Mutations at the interface of a nanobody and a RelE/StbE family toxin

The target was a RelE/StbE family addiction module toxin from an unclassified member of the Parcubacteria group: MSNFNILYSTAFSRDAKKLRKKDKKVTEIIETASEILQHNPFNGEQLKNIKKLVDVEKGDGQWRIRFGDYRIRYDVIGKDVALHSIKNRKDIYR

The starting binder was a nanobody (VHH) of 115 residues: EVQLVESGGGLVQAGESLRLSCAASGSDGPPEYMGWYRQPPGKQREGVAAIFRSDKTTYAESVKGRFAISKANAKNTVYLQMNSLRPEDTAVYYCKVLLESDLYWGQGTQVTVSS

Modelled complex:
């Protein structure tokens, strides 16, 4: 029986802290992402909000899980799910 | 418009059971992921149990063997059967659903377990 371990990078934690100040939903989004990815990091459950990205290097977040305007990039390394970044789509277009 | 209606909370004594329900209305089909969170008094909110559309279930370690999550797809409803309740299970319980990429939350229902 194996769940994946969720690892939070320093960069991820810094970005999450900034976003939580703007939007209290960010805490709930991260909790939900962690719960889902502990059991479904390769998206065997075929959730519509998880996608493997094309042309992304390992270590740069080859996978993405989305919650509304928020996107979390992650990689799967062995039994670890490394959360790379969390961004609001609105900030990308500013 | 999606609405979540929670029910089944209340005051019980340790060792008793409660069954929580959360009905999702206004969705175009069963949610892909549904679950329960709880916030104990003075503590951070924590995940309790979740169920995927496939019926795969997940549980927090503190509730395994005592709580059971299930769903009725025809009613877009998720249930949490809480057995062998203990005072530390006292919390506001929130239903959560994932519809595509959007998270929806219930208003919460109080569960109080007295010794």
């Amino acid at each position: 029986m194996s769940n994946f371990n969720i690892l939070y990078s320093t960069a991820f934690s810094r970005d999450a802290k900034k976003l939580r100040k703007k939007d209290k939903k960010v805490t709930e989004i991260i909790e939900t992402a962690s719960e889902i990815l502990q059991h479904n990091p390769f998206n065997g459950e075929q959730l519509k909000n998880i996608k493997k990205l094309v042309d992304v290097e390992k270590g740069d977040g080859q996978w993405r899980i989305r919650f509304g305007d928020y996107r979390i990039r992650y990689d799967v390394i062995g039994k670890d799910v490394a959360l790379h970044s969390i961004k609001n789509r609105k900030d990308i277009y500013r | 418009e999606v609405q979540l209606v929670e029910s089944g909370g209340g005051l019980v004594q340790a060792g008793e059971s409660l069954r929580l329900s959360c009905a999702a209305s206004g969705s175009d089909g069963p949610p892909e992921y549904m679950g329960w969170y709880r916030q104990p008094p003075g503590k951070q909110r924590e995940g309790v149990a979740a169920i995927f559309r496939s019926d795969k279930t997940t549980y927090a370690e503190s509730v395994k063997g005592r709580f059971a999550i299930s769903k009725a797809n025809a009613k877009n409803t998720v249930y949490l059967q809480m057995n062998s309740l203990r005072p530390e299970d006292t919390a506001v319980y929130y239903c959560k659903v994932l519809l595509e990429s959007d998270l929806y939350w219930g208003q919460g229902t109080q569960v109080t377990v007295s010794s």

The site comprised a target helix from Glu28 to His39, the loop from Asn40 to Asn49, and the end of a strand at Arg66, Phe67 and Gly68. The binder's CDR3 lay against the helix and strand, CDR2 against His39 and the loop, and CDR1 against Ile36 and Lys48, while framework residues added polar contacts along the helix. Numbering here is sequential along each chain and follows no antibody scheme. All structures and binding effects were computed, and none was measured.

Round 1 tried K96P in CDR3, and the variant was expected to bind less tightly than the starting design, which remained the reference. Lys96 had formed a hydrogen bond to target Thr32 and a salt bridge with Glu35. Proline, with no charge or donor, only grazed Thr32. Other contacts went too, including the bond from binder Tyr37 to target Glu35, suggesting that the lysine helped seat the wider interface.

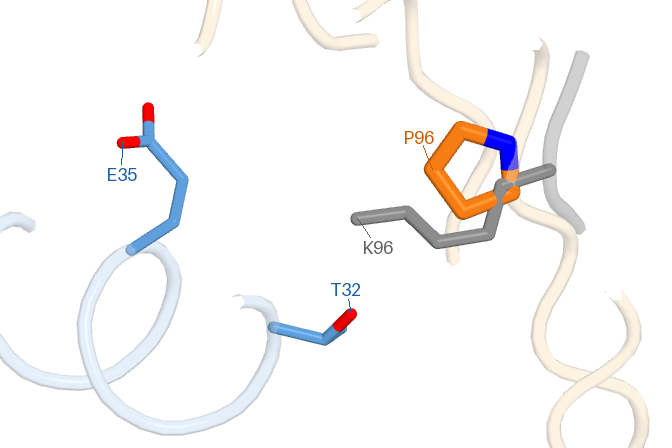
K96P is shown by target Thr32 and Glu35, with the old side chain gray, the new one orange and target residues blue. Dashes in these pictures mark polar contacts in a single prediction; the discussion ignores those that don't recur across predictions.

Round 2 combined S54T and T58N in CDR2, and the variant showed better predicted binding. Thr54 kept the hydrogen bond to target Glu45 and also packed against it, plausibly through its extra methyl group. Asn58 rested on target His39 as threonine had. Binder Phe52 gained contact with His39, and binder Arg53 and Ser101 gained hydrogen bonds to the target's Gln46 backbone and Arg66, respectively. A salt bridge from binder Arg45 to target Glu31 was lost. Both mutations entered the reference, with their separate contributions unknown.

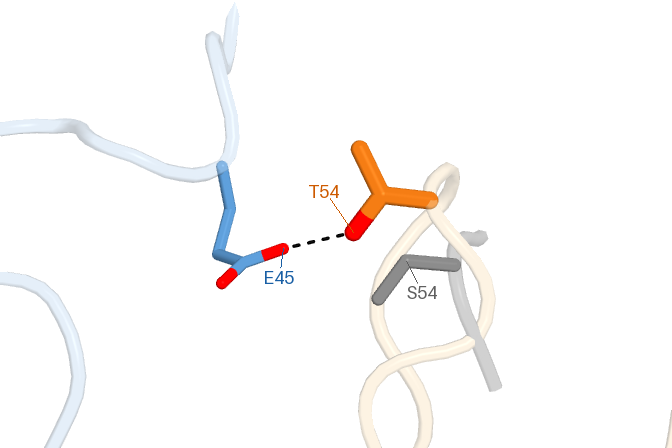
S54T is shown beside target Glu45.

In round 3, L98F and D102F in CDR3 were predicted to render the binder far less potent at binding. Leu98 had leaned on target Phe67, while Asp102 only brushed Gly68. The variant could not be placed reliably, so crowding by the two new rings was only a possible explanation.

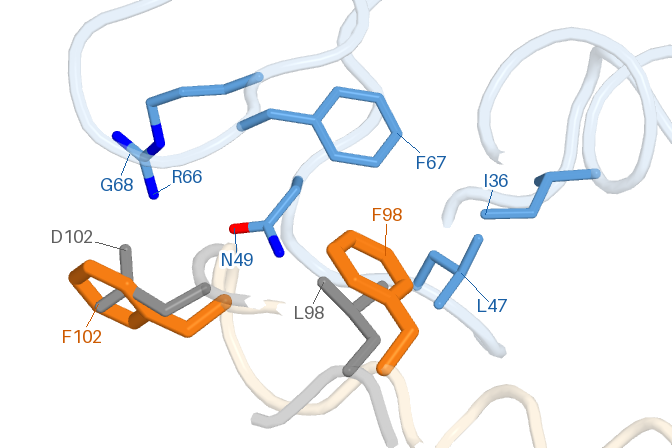
L98F and D102F are shown with target Ile36, Arg66, Phe67 and Gly68.

Round 4 paired T54N with S101N, a combination computed to be strongly detrimental to binding. Thr54 had engaged target Glu45, and Ser101 had fitted against Arg66 and Phe67 while bonding to Arg66 and the Gly68 backbone. No dependable pose emerged. Asparagine may have been too large beside the strand, but either mutation could have been responsible.

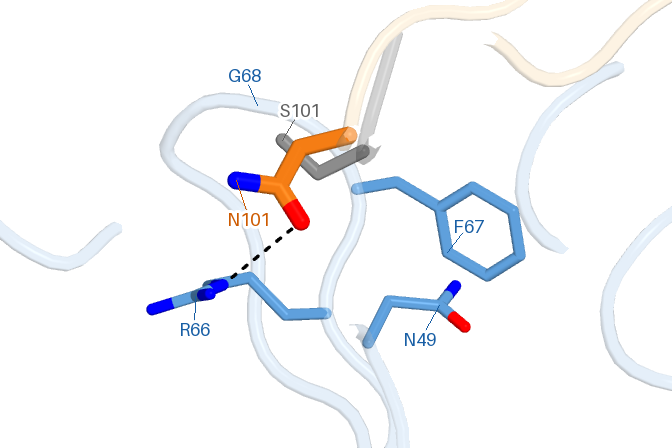
S101N is shown with target Asn49, Arg66, Phe67 and Gly68.

Round 5 introduced Y33L and L103D, and by prediction the variant probably bound far worse. Tyr33 had covered target Ile36, and Leu103 had sat among Glu28, Ile29, Thr32 and Phe67. The new arrangement was uncertain, although a carboxylate would be expected to suit that largely nonpolar patch poorly, especially next to Glu28.

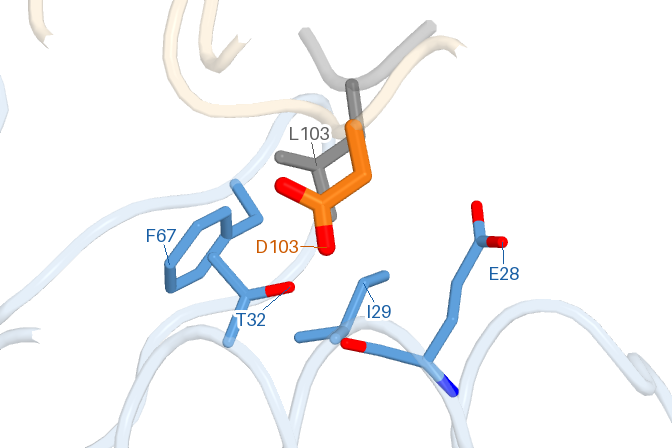
L103D, laid onto the earlier design's pose, is shown among target Glu28, Ile29, Thr32 and Phe67.

Round 6 made E32D in CDR1, and the variant was expected to bind much less tightly than the reference. Glu32 had lain against target Lys48 and bonded to its backbone. Asp32 kept that bond, touched Leu47 and formed a salt bridge with Lys48, while binder Ser101 lost its hydrogen bond to target Arg66. These contacts did not readily explain so large a decline, and the new salt bridge was a poor guide to the outcome.

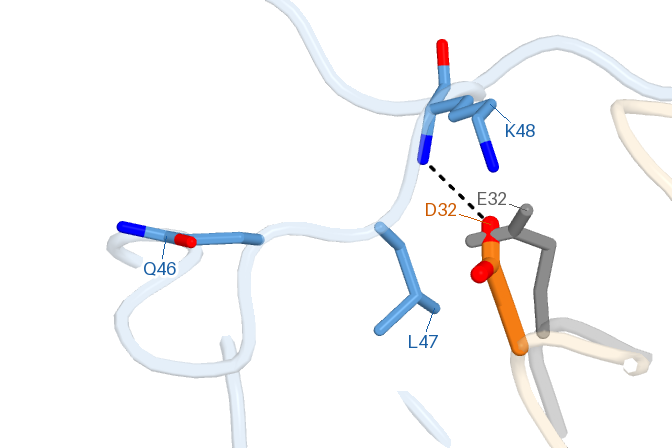
E32D is shown beside target Gln46, Leu47 and Lys48.

In round 7, the variant with K56R and L103R showed much poorer predicted binding. Lys56 had bonded to the backbone of target His39 and paired with Glu45, and Leu103 had occupied the patch between helix and strand. The modelled complex was unreliable. Arginine preserved the charge at 56 but brought one to a nonpolar contact at 103, which may have contributed.

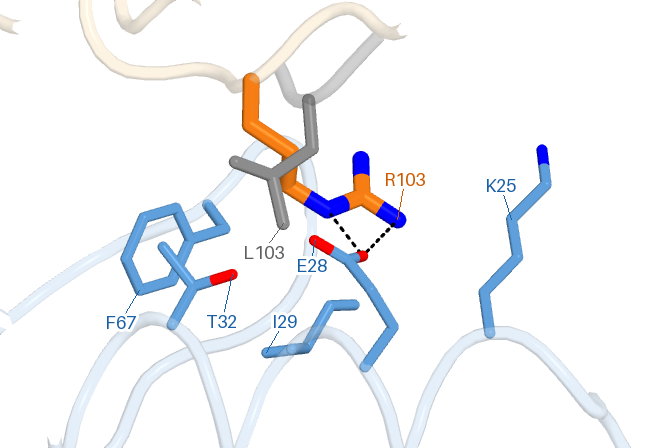
L103R is shown with target Lys25, Glu28, Ile29, Thr32 and Phe67.

In round 8, P30T and L103I rendered the binder more potent in predicted binding. Position 30 in CDR1 made no lasting target contact as either residue, and Ile103 met the same target residues as leucine: Glu28, Ile29, Thr32 and Phe67. The contacts therefore left the gain unexplained. A closer fit by the differently branched side chain or a freer CDR1 backbone could have accounted for it. Both mutations were carried forward.

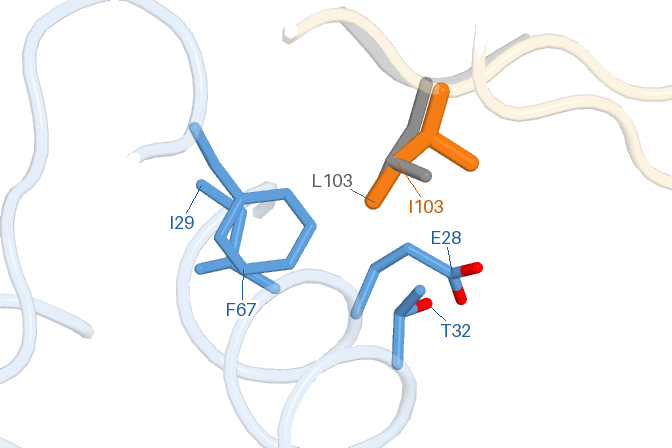
L103I is shown among target Glu28, Ile29, Thr32 and Phe67.

Round 9 tested S101P, which was highly detrimental as far as modelled binding went. Ser101 had lain against target Arg66 and Phe67 and bonded to Gly68. Proline kept the bond between backbones and touched Gly68, but lost the other hydrogen bonding to it and the packing against Arg66 and Phe67. Removing serine's hydroxyl and amide hydrogen likely spoiled the fit, and a new salt bridge from binder Glu100 to target Arg66 did not compensate.

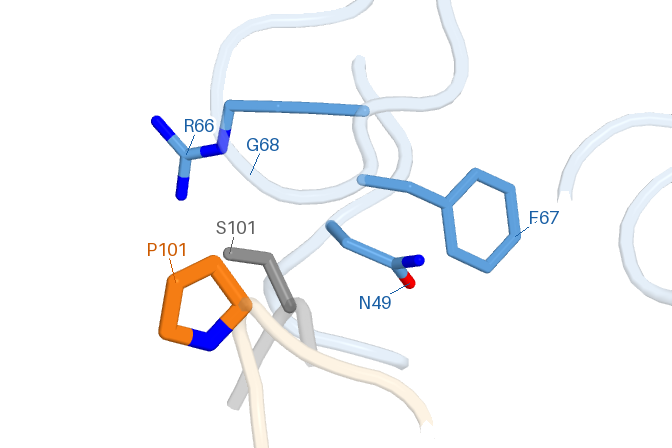
S101P is shown with target Asn49, Arg66, Phe67 and Gly68.

Round 10 brought T54M, and the prediction was that this variant probably bound better. Threonine had bonded to target Glu45 and packed against it. Methionine kept the packing and made a backbone hydrogen bond instead, and neighboring binder Asp55 gained one to Glu45 as well. Binder Tyr33 also gained a bond to target Glu35, and binder Phe52 reached target Ile36. A hydroxyl at 54 thus seemed dispensable, perhaps because the seating of CDR2 mattered more. This variant became the reference.

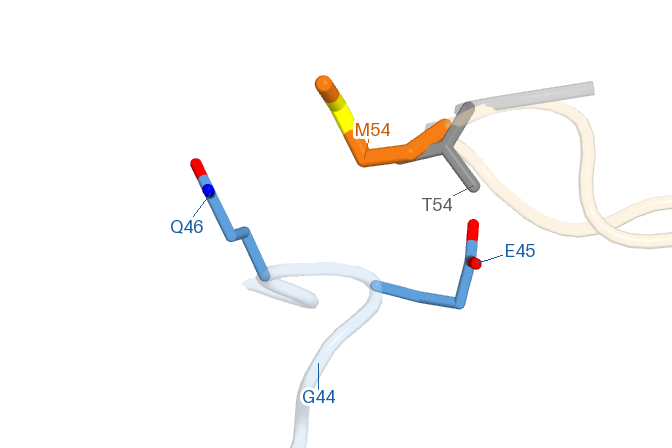
T54M is shown beside target Gly44, Glu45 and Gln46.

Round 11 applied E32D to the new reference, and the variant was expected to bind far less tightly. Glu32 had rested on target Leu47 and Lys48 and bonded to the Lys48 backbone. With aspartate, no trustworthy pose was found. The same penalty in two backgrounds suggested that keeping the charge could not make up for shortening the side chain.

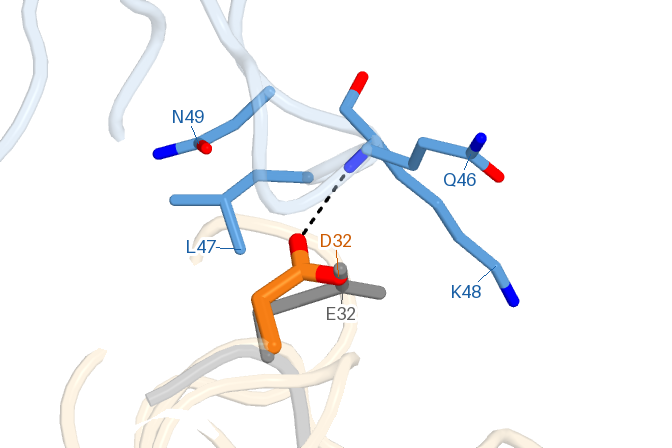
E32D is shown with target Gln46, Leu47, Lys48 and Asn49.

In round 12, the E32L variant showed poorer computed binding. Leucine touched target Leu47 and Asn49 but gave up glutamate's contacts with Lys48, and binder Lys56 lost its backbone bond to target Glu45. The decline was smaller than with aspartate, so nonpolar packing may have partly substituted for glutamate, whereas a carboxylate on a short side chain seemed harder to accommodate.

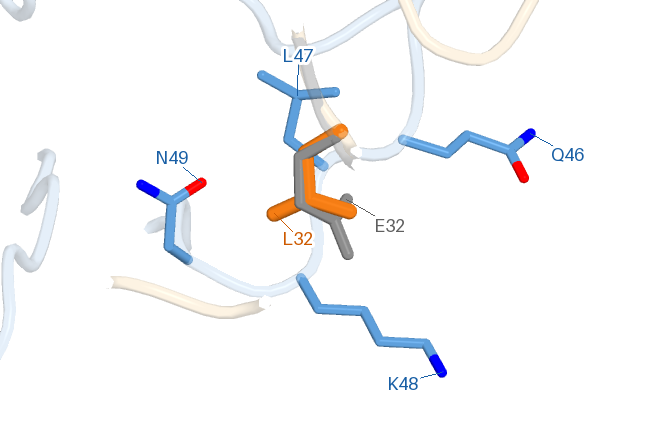
E32L is shown with target Gln46, Leu47, Lys48 and Asn49.

In round 13, K56H and L98S were predicted to leave the binder much less potent at binding. Lys56 had spanned target His39 and Glu45, and Leu98 had contacted Phe67. The variant's placement was unresolved. Histidine lacks lysine's reach and serine lacks leucine's nonpolar surface, so either could have mattered.

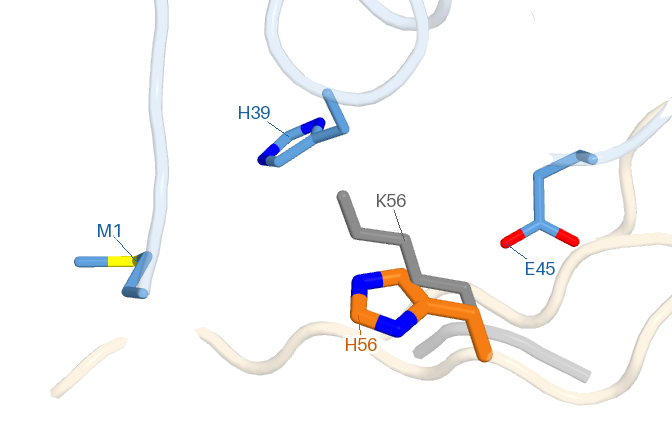
K56H is shown with target Met1, His39 and Glu45.

Round 14 joined R53N with L98W, which together were computed to be very detrimental to binding. Arg53 had bonded to the backbone of target Gln46, though close to the like charge of Lys48. Any relief of that repulsion was apparently outweighed, perhaps by loss of the bond or by tryptophan's bulk where Leu98 had met target Phe67. There was no reliable pose to distinguish these possibilities.

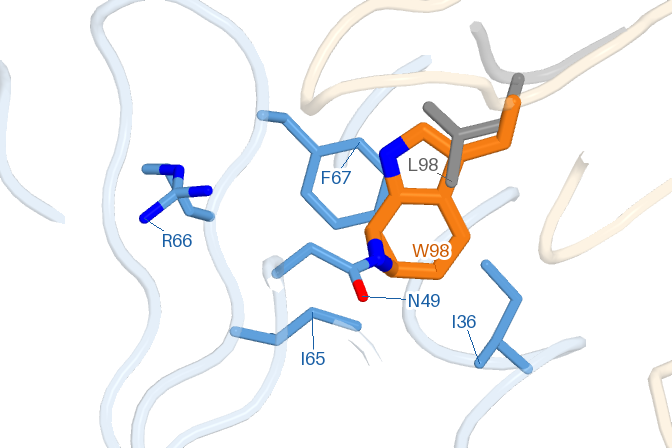
L98W is shown with target Ile36, Ile65, Arg66 and Phe67.

Round 15 introduced Y33Q and K56S, and as modelled the variant probably bound much worse. Tyr33 had bonded to target Glu35 and covered Ile36, whereas glutamine scarcely reached Ile36. Ser56 kept only a glancing contact with target Glu45 in place of lysine's bonds to His39 and Glu45, and binder Asp55 lost its bond to Glu45. Both positions shed contacts, so neither could be blamed alone.

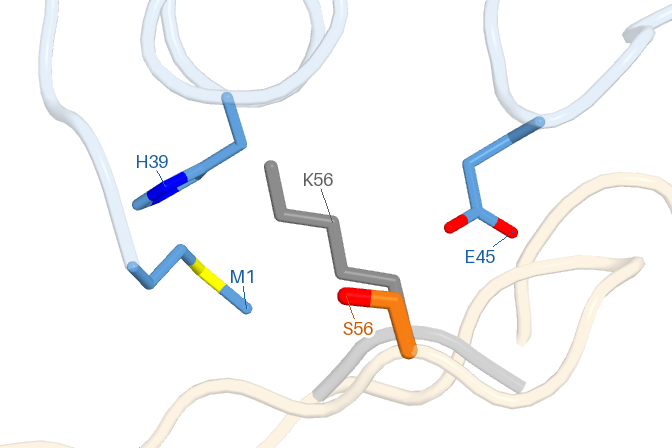
K56S is shown with target Met1, His39 and Glu45.

Round 16 made S101R and I103S, and the variant was expected to bind far less tightly than the reference. Ser101 had bonded to target Arg66 and Gly68, and Ile103 had covered the patch around Ile29 and Phe67. The new contacts could not be established, but a long cation near Arg66 and a small polar residue on that patch were both plausible liabilities.

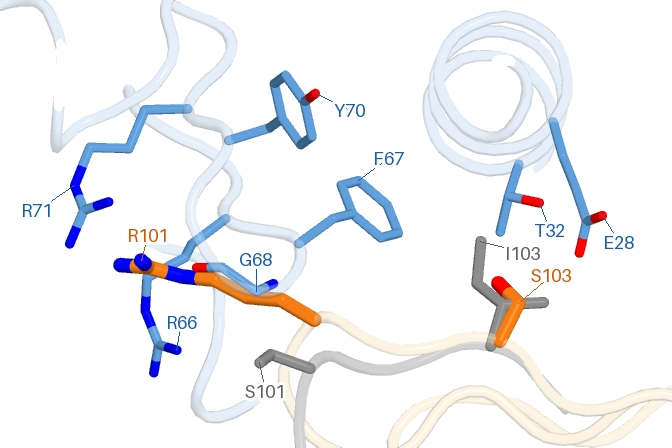
S101R and I103S, laid onto the earlier design's pose, are shown with target Glu28, Thr32, Arg66, Phe67 and Gly68.

In round 17, the variant with F52V and I103G showed far poorer predicted binding. Phe52 had stretched across target Ile36, His39, Asn40, Glu45 and Leu47, while Ile103 had bridged helix and strand. No convincing complex was obtained, possibly because valine and glycine removed much of the nonpolar surface at both places.

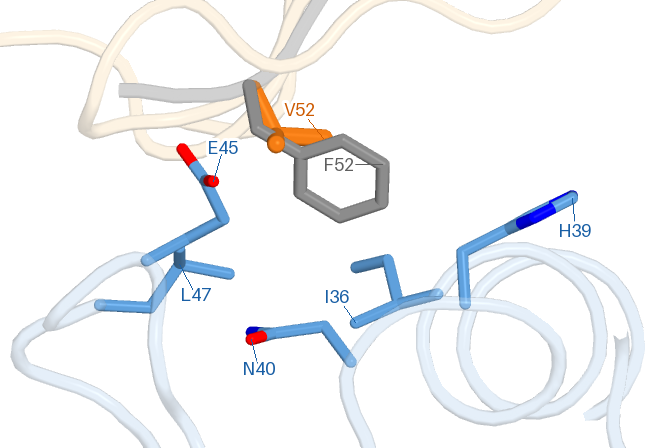
F52V, laid onto the earlier design's pose, is shown among target Ile36, His39, Asn40, Glu45 and Leu47.

The best design was the reference from round 10, carrying P30T, S54M (by way of threonine), T58N and L103I. Its interface was modelled with confidence, and it was predicted to bind far better than the start: EVQLVESGGGLVQAGESLRLSCAASGSDGTPEYMGWYRQPPGKQREGVAAIFRMDKTNYAESVKGRFAISKANAKNTVYLQMNSLRPEDTAVYYCKVLLESDIYWGQGTQVTVSS

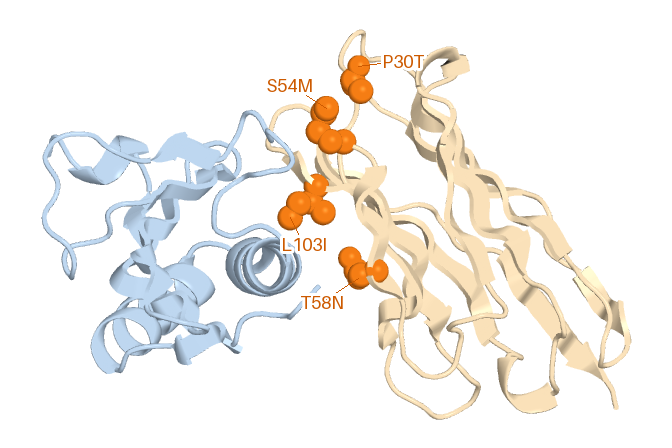
The whole final complex is shown with the target pale blue, the binder pale orange and side chains that differ from the start as orange spheres.

Overall, the predictions favored a binder with nonpolar packing surrounded by well-placed hydrogen bonds. The packing came from an aromatic Phe52 between the target's helix and loop, Tyr33 on target Ile36, and medium-sized aliphatic residues at 98 and 103 against target Phe67, although these positions were only ever changed in pairs of mutations. Single mutations supported glutamate at 32 by target Lys48, methionine at 54 on Glu45, lysine at 96 facing Thr32 and Glu35, and serine at 101 beside Arg66 and Gly68. Paired mutations were consistent with keeping a long lysine at 56. Binder Tyr37 and Trp105 bonded to the helix's glutamates but were never varied. The predictions argued against aspartate or leucine at 32 and proline at 96 or 101, and, less directly, against aromatic or small polar residues at 98, larger ones at 101, and charged or very small ones at 103.